# Side-chain changes in a minibinder for a Chlamydiia methyltransferase

The starting design is a 92-residue minibinder that rests its first and third helices against its target, the release factor glutamine methyltransferase from Chlamydiia. Every structure and effect on binding described here comes from computation, not experiment.

Target sequence: MHSIRELLQLSTDFLKKKEITAPKLCAEELLAFVLNKKRLDLFLDYDAPVEEREVGRYRSLIKRKSEGEPLGYLLETAEFLDCVLAVSPAVLVPRQETEILVSMALKEIPNKPKVLWDLCSGSGCMGIAAKKHRPLLNVTLADLSFEALECAKANAKQNEVDVTCVQGDLLAPFEGQKADFIFCNPPYVAEEDYPKLEKEVHFEPRQAHIAKERGLEFYLRLAAELPPFLASGAKIFLEIGHNQGTQVLEIFHQSHWKQKRCEKDWAGNDRFFFLEFSHELP

Starting design: GSPPNSPVAREFRAFFEYQRRLFKKLKEKAKQIRKDGSPDAIEFFKELNEYEKFLEAVKKAGKLSLRLLREIENKIVELFLMFYFVLDKMRQ

Computed backbone of the complex, before any changes:
């Protein structure tokens, strides 16, 4: 019979030997999940025995984690701002830096019946969080992947937000429409760099990471294609790769792109590219 | 600082109140080692008292941040581990 303490110690040591990031946190989160408890409640009953069926389930999850599988896929959920999101191998697991992007963007997005499009929405995390925090927004989630949109639809229902989901390649489903706000966390990894990424990344859809043009494909497409879809004064909030700030700034060189800002994450890496659109007359 | 009534601020307050509940339960458990005079027990009770003062100061100040919540969480885990360490030695 194994106690909570014994399982946590053994599992943490095992994950540490496998060089898994944050092994103690992972072991605690997975055991809490199996026991249907909050992580910190484990310490209230630290010496309590765990039933053999639960030990078996736990060891299976620990093995998968030791092989690099993302914690979000093992837990089948991720927290994102005040949302709880279902995640699956069909979508990118929502990132903390993407939470920061939405938090910064919300400072510039009033609770008014303005139009927001979340392009390459994946799980829907950005658009769903924005709708939850700004209920008057008209939010549309767009993704090329049918499976990603099914995940996003379920997430919208679970978080009690009313959003529209459309399948399509970037702006294709929006012909004849205009937006006041654009969110986009596109694929931005160059194909030659993809093999170099951490093991965890390779469990996620390849198409959620890889972009042509050495990772710049979607920024090139957005800069060229967005203007007819934008209301005057529209604001665009992009996630970018850690070394792409200068290149993305150059891509958005036309005079109708105003207030261009490359912001860094807490690690000092380029991560966010924010700008505004102003109609330019000949 | 988040605005006082934002969804983020309500989540931070709920997290803080959960931490306070855990701390109350730890204080109740700490009665099991109250009479142990070892240096480890003395250090535990010193840290427990400092944490209580810290939580009251945070409550009085009324401002929460992600950094502060991480500090609160890390400290309560440390205190639980110190408690079990003392308890184990006392039972030997």
């Amino acid at each position: 019979m194994h106690s909570i303490r014994e399982l946590l110690q053994l599992s943490t040591d095992f994950l540490k030997k496998k060089e898994i990031t944050a092994p103690k946190l992972c072991a605690e989160e997975l055991l809490a999940f199996v026991l249907n408890k909050k992580r910190l409640d484990l310490f209230l009953d630290y010496d309590a025995p765990v039933e053999e069926r639960e030990v078996g389930r736990y060891r299976s999850l620990i093995k998968r984690k030791s092989e690099g599988e993302p914690l979000g896929y093992l837990l089948e959920t991720a927290e994102f701002l005040d949302c709880v999101l279902a995640v699956s191998p069909a979508v990118l697991v929502p990132r903390q830096e993407t939470e920061i992007l939405v938090s910064m963007a919300l400072k510039e997005i009033p609770n008014k019946p303005k139009v927001l499009w979340d392009l390459c929405s994946g799980s829907g995390c950005m658009g769903i969080a924005a709708k939850k925090h700004r209920p008057l927004l008209n939010v549309t989630l767009a993704d090329l992947s049918f499976e990603a949109l099914e995940c996003a639809k379920a997430n919208a229902k679970q978080n009690e937000v009313d959003v529209t989901c459309v399948q399509g390649d970037l702006l294709a489903p929006f012909e004849g429409q205009k937006a006041d706000f654009i969110f986009c966390n596109p694929p931005y990894v160059a194909e030659e760099d993809y093999p170099k990424l951490e093991k965890e990344v390779h469990f996620e859809p390849r198409q959620a990471h890889i972009a042509k043009e050495r990772g710049l494909e979607f920024y090139l497409r957005l800069a060229a294609e967005l203007p007819p879809f934008l209301a005057s004064g529209a604001k665009i909030f992009l996630e970018i790769g850690h070394n792409q700030g200068t290149q993305v700034l150059e891509i958005f060189h036309q005079s109708h792109w105003k207030q261009k800002r490359c912001e860094k994450d807490w690690a000092g890496n380029d991560r966010f590219f924010f700008l505004e659109f102003s109609h330019e007359l000949p | 600082g988040s605005p006082p009534n934002s969804p983020v601020a309500r989540e931070f307050r709920a997290f803080f109140e959960y931490q306070r509940r855990l701390f109350k339960k730890l204080k109740e458990k700490a009665k099991q080692i109250r009479k142990d005079g070892s240096p480890d027990a003395i250090e535990f009770f010193k840290e427990l008292n400092e944490y209580e003062k810290f939580l009251e100061a945070v409550k009085k100040a009324g401002k929460l941040s992600l950094r502060l919540l991480r500090e609160i969480e890390n400290k309560i885990v440390e205190l639980f581990l110190m408690f079990y360490f003392v308890l184990d030695k006392m039972r030997q």

On binder helix 1, Y18, L22, K25 and K29 lie along target K38, L40, D41 and L44. On helix 3, V77, F80, L81 and Y84 gather around target F43. Two salt bridges flank them, joining binder E73 to target R39 and binder D88 to target R5. This design is the current lead until a candidate outranks it.

## 1. Y18V + L81M

Is the Y18V + L81M candidate worse at binding the target than the current lead?

Result: Yes, it is predicted to be worse. Binder Y18 lies against target K38, L40 and D41 and hydrogen-bonds to D41, whereas the small valine makes no lasting contact. M81 still meets target F43 and Y46, so losing tyrosine is the likelier cause, despite a new salt bridge from binder R21 to target D41.

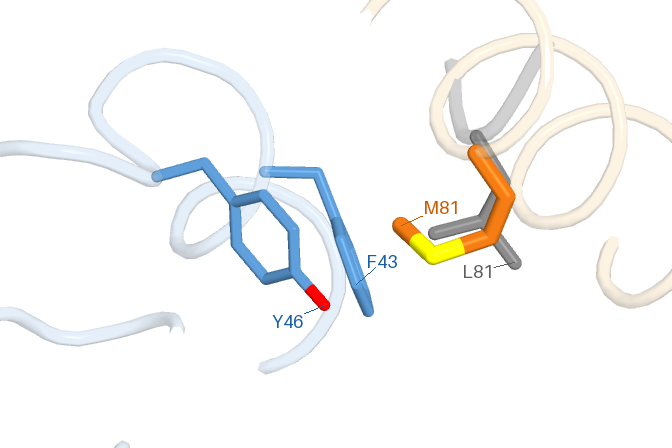
L81M beside target F43 and Y46, with the old side chain gray, the new one orange and target residues blue. Dashes in these pictures mark polar contacts in a single prediction; a bond that most other predictions lack is treated as absent in the text.

## 2. E73Q + L81G

Is E73Q + L81G worth making?

Result: Probably not; binding is predicted to fall. Neutral Q73 stays against target L40 but gives up the salt bridge to R39. Glycine, lacking a side chain, loses leucine's contacts with target F43 and Y46. Either loss could matter.

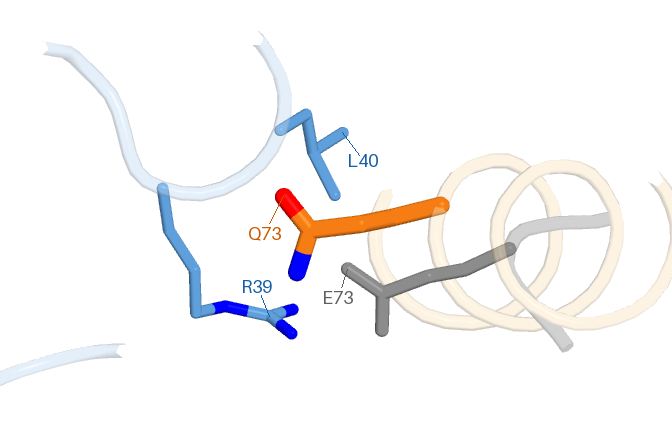
E73Q with target R39 and L40.

## 3. K29W + R70T

Does K29W + R70T cost anything in binding?

Result: No; predicted binding holds about level, and the lead stays. W29 keeps contact with target L44, though the hydrogen bond to its backbone goes. Binder R70 only grazes target Q96 and W266, so threonine probably forfeits little in this pose.

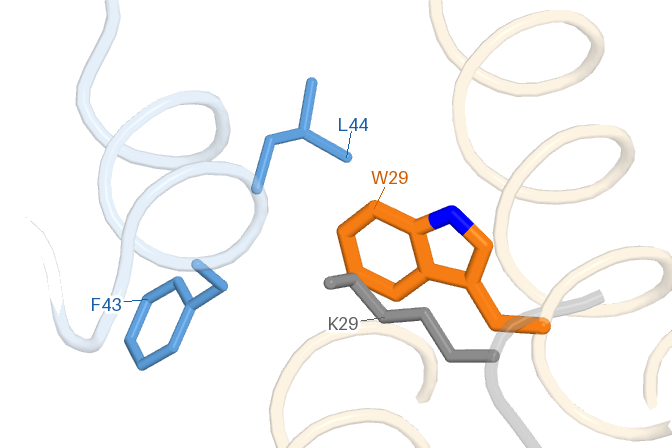
K29W with target F43 and L44.

## 4. E73D + D88P

Is E73D + D88P a gain-of-affinity change?

Result: No, predicted affinity drops sharply, and the binder cannot be placed reliably. Both original residues form salt bridges. The shorter aspartate may struggle to reach target R39, while proline removes the charge facing target R5 and may distort helix 3.

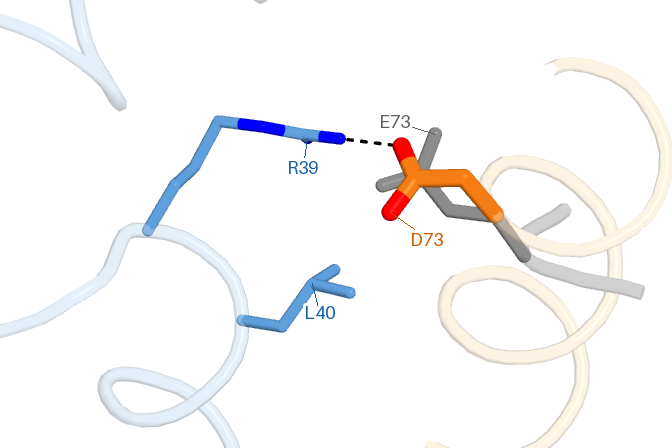
E73D near target R39 and L40.

## 5. E11Y + E73Y

Does E11Y + E73Y bind less well than the current lead?

Result: Yes, modelled binding is weaker. Y11 turns a glancing contact with target D82 into a fuller one, and Y73 rests on target R39 and L40. However, the R39 salt bridge disappears, as does the packing of binder Y18 against target D41. The added contacts apparently cannot compensate.

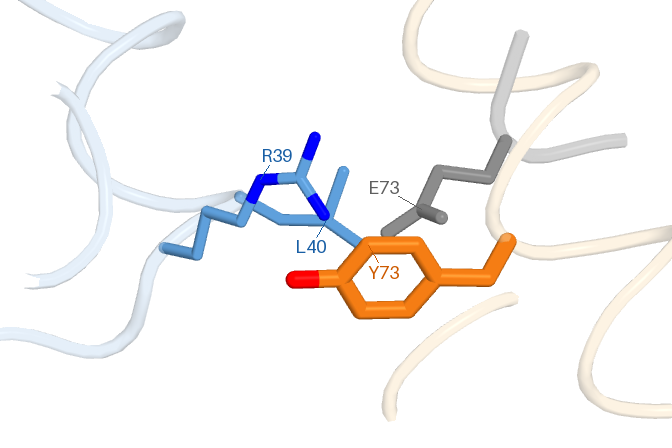
E73Y beside target R39 and L40.

## 6. L66G + Y84P

Would L66G + Y84P be worthwhile?

Result: Probably not; a large loss of binding is predicted, with no dependable pose. Binder Y84 hydrogen-bonds to the backbone of target F43 and leans on Y46, while binder L66 has no stable target contact here. Glycine and proline both tend to destabilize helices, so helix 3 itself may suffer.

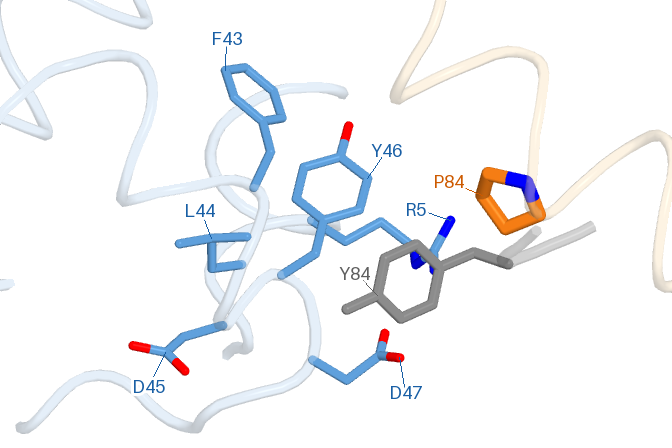
Y84P among target R5, F43, L44 and Y46.

## 7. K29H + D88E

Is there a binding cost to K29H + D88E?

Result: Yes, binding is computed to weaken. H29 keeps the hydrogen bond to the backbone of target L44 but no longer packs against that residue. E88 retains the bridge to target R5. The lost packing or the longer acid's geometry could be responsible.

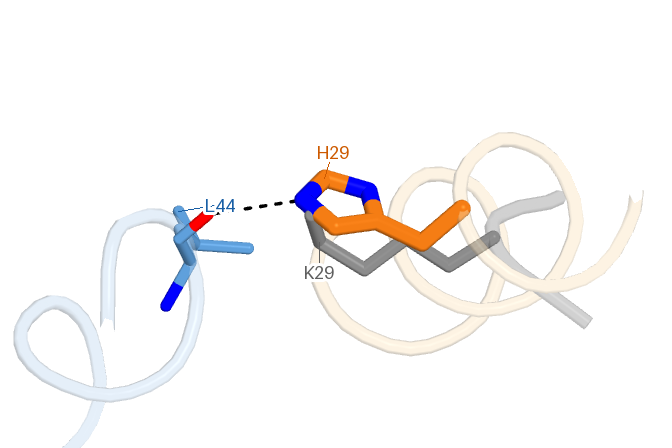
K29H next to target L44.

## 8. L22F + F80H

Does L22F + F80H raise affinity?

Result: No, predicted affinity is essentially unchanged, and neither change is kept. F22 adds target F43 to its contacts with L40 and L44, while H80 keeps target F43 but loses L44. The pose also shifts, bringing binder F12 and L66 to target D82, so gains and losses may cancel.

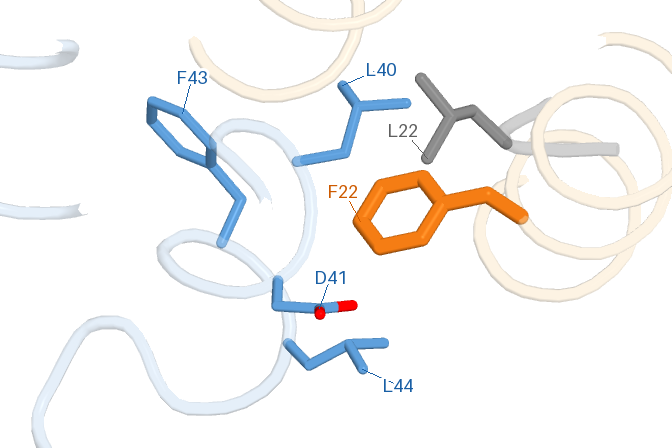
L22F with target L40, D41, F43 and L44.

## 9. V8Y + I76W

Is V8Y + I76W a poorer binder than the current lead?

Result: No, it is predicted to be about equivalent, so the lead stands. W76 sits against target L40, which isoleucine only brushes. Possibly offsetting this, two hydrogen bonds involving backbone atoms vanish, from binder position 8 to target D82 and from binder Y18 to target D41.

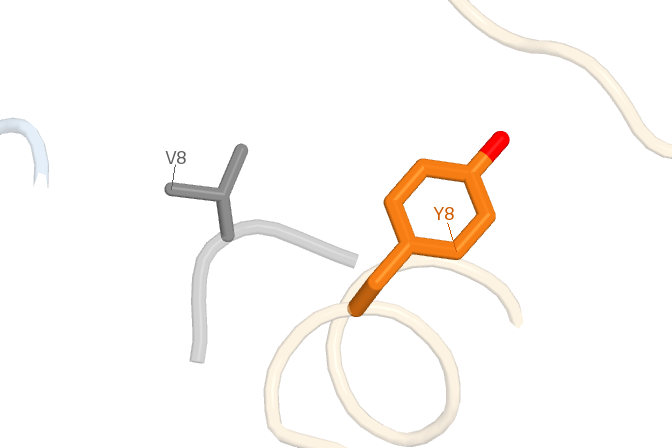
V8Y, with the old binder overlaid on the new pose and no target residue near enough to draw.

## 10. Y18R + L22K

Is it worth putting Y18R + L22K into the binder?

Result: Probably not; binding is expected to fall steeply, and no reliable pose emerges. Binder Y18 and L22 together cover target L40 and L44. Charged replacements probably suit these nonpolar side chains poorly, and the tyrosine that hydrogen-bonds to target D41 is gone.

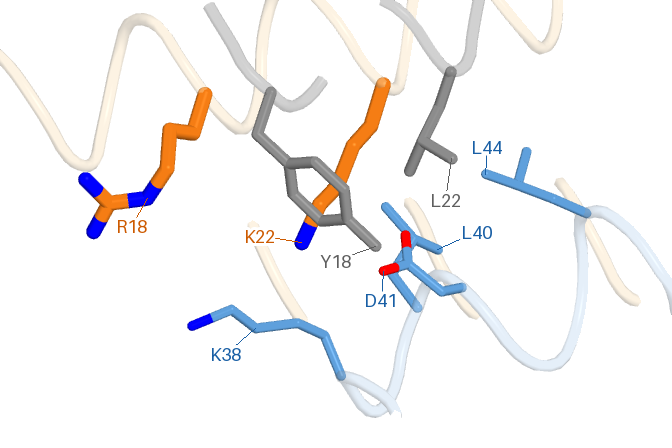
Y18R + L22K near target K38, L40, D41 and L44.

## 11. K29Y + D88I

Does K29Y + D88I sacrifice any binding?

Result: Yes, the predicted loss is large. Y29 preserves both the packing and the hydrogen bond at target L44. I88 touches target R5 but cannot pair with its charge, making the missing salt bridge the likelier explanation.

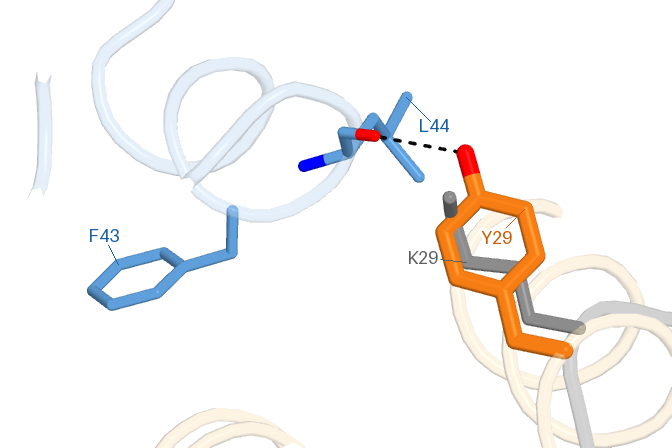
K29Y beside target F43 and L44.

## 12. K29E + V77M

Is K29E + V77M an affinity-raising change?

Result: No, computed affinity is far lower, and the binder's placement is uncertain. Glutamate reverses the charge of a residue that contacts target L44, and methionine may crowd the spot where valine meets target F43. Without a trustworthy pose, both explanations are tentative.

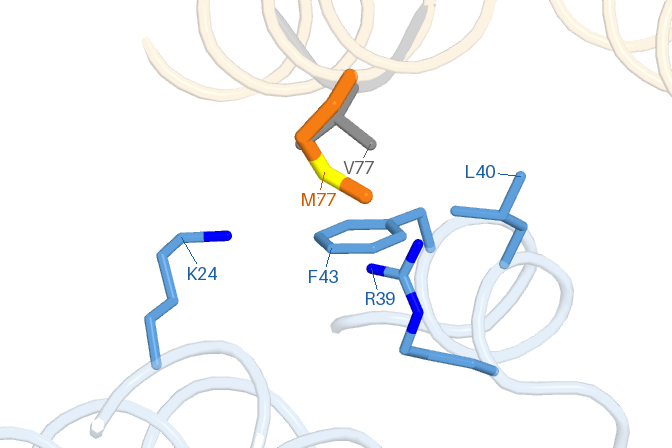
V77M overlaid on the earlier design's pose, with target K24, R39, L40 and F43.

## 13. S2I + L22V

Is S2I + L22V worse at binding than the current lead?

Result: No, it is predicted to be better and becomes the current lead. In a binder loop, I2 reaches target D82, where serine has no lasting contact. The smaller V22 retains target L40 and L44, while binder Q19 and E73 gain packing against target L40 and R39, respectively. The loop contact, a closer fit or both may help.

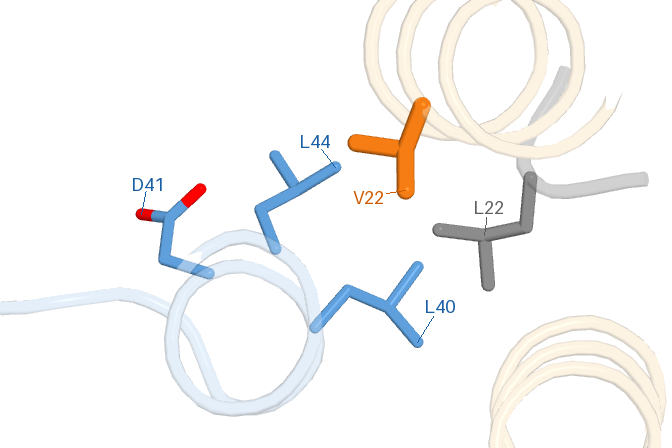
L22V with target L40, D41 and L44.

## 14. E73Q + N74Y

Is E73Q + N74Y worth adding?

Result: Probably not; weaker binding is predicted. Q73 still lies against target R39 and L40 but loses the salt bridge, and Y74 gives up asparagine's hydrogen bond to the same arginine. These losses seem to outweigh any relief from removing a negative charge near target E29.

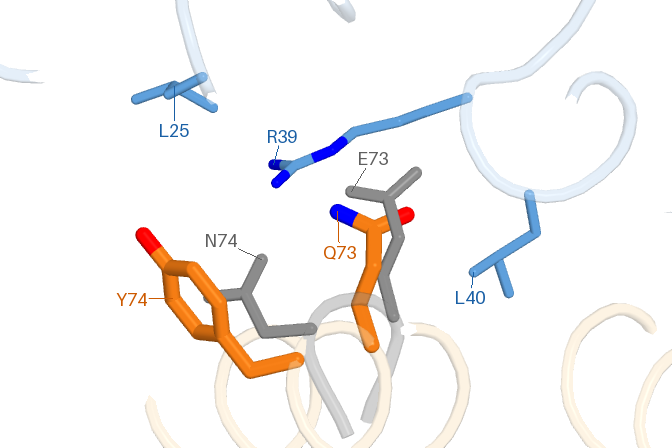
E73Q + N74Y beside target L25, R39 and L40.

## 15. V8T + F15E

Does V8T + F15E cost any binding?

Result: No, a large gain is predicted, and both changes join the current lead. Binder V8 only skims target D82 and K132, whereas threonine hydrogen-bonds to K132. E15 replaces phenylalanine's faint contact with target K38 with a salt bridge. Giving both lysines polar partners plausibly explains the gain, though neither change is tested alone.

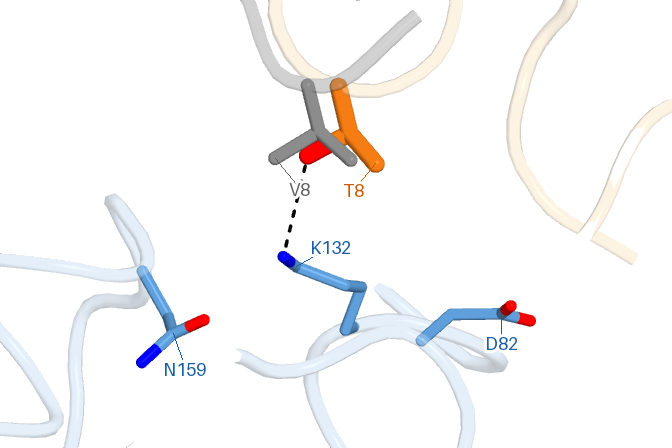
V8T with target D82, K132 and N159.

## 16. L66F + V77L

Does L66F + V77L improve affinity?

Result: No, predicted affinity falls greatly. In the current lead, binder L66 contacts target E79 and D82. F66 keeps D82 but trades E79 for target C83 and V84, and L77 spreads from target F43 onto R39 and L40. Binder R70 loses its packing against target E79 and approaches the like-charged R39, suggesting that the extra bulk disturbs the fit.

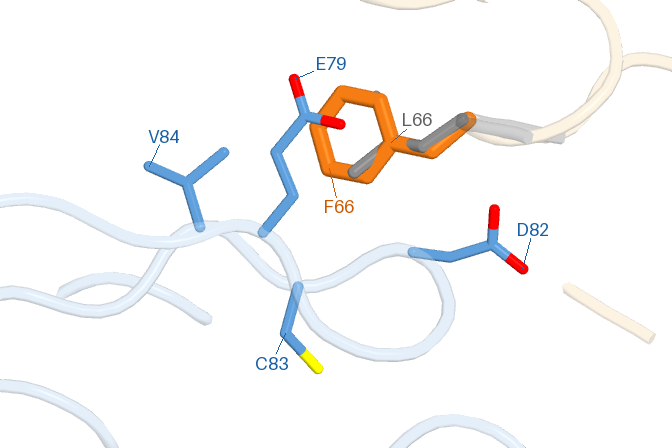
L66F among target E79, D82, C83 and V84.

## The best design and what this target wants

Candidate 15 is the best overall. It carries S2I + V8T + F15E + L22V and is predicted to bind far better than the start, with a confidently modelled interface.

Final design: GIPPNSPTAREFRAEFEYQRRVFKKLKEKAKQIRKDGSPDAIEFFKELNEYEKFLEAVKKAGKLSLRLLREIENKIVELFLMFYFVLDKMRQ

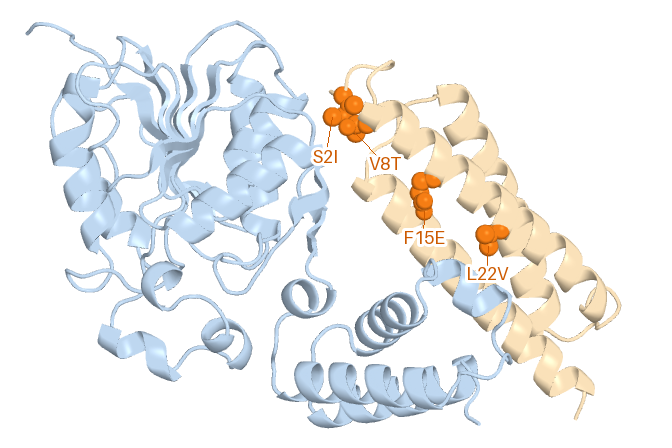
The final complex, with the target pale blue, the binder pale orange and side chains that differ from the start as orange spheres.

The predictions favor a largely nonpolar core over target L40, F43, L44 and Y46, supplied by binder Y18, V22, V77, F80, L81 and Y84, with both tyrosines adding hydrogen bonds. Compact valine appears to suit position 77, while positions 22 and 76 tolerate varied hydrophobic side chains.

Around that core, they favor complementary polar partners: binder E15 for target K38, binder E73 and N74 for target R39, binder D88 for target R5, and binder T8 for target K132. Binder I2, F12 and L66 add packing at target D82, and binder R70 pairs with target E79.

They disfavor giving up the salt bridges at binder positions 73 and 88, replacing Y18, putting charge against the target's leucines, enlarging positions 66 and 77, and placing proline or glycine in helix 3. Because every candidate pairs two changes, these preferences for individual positions remain inferences.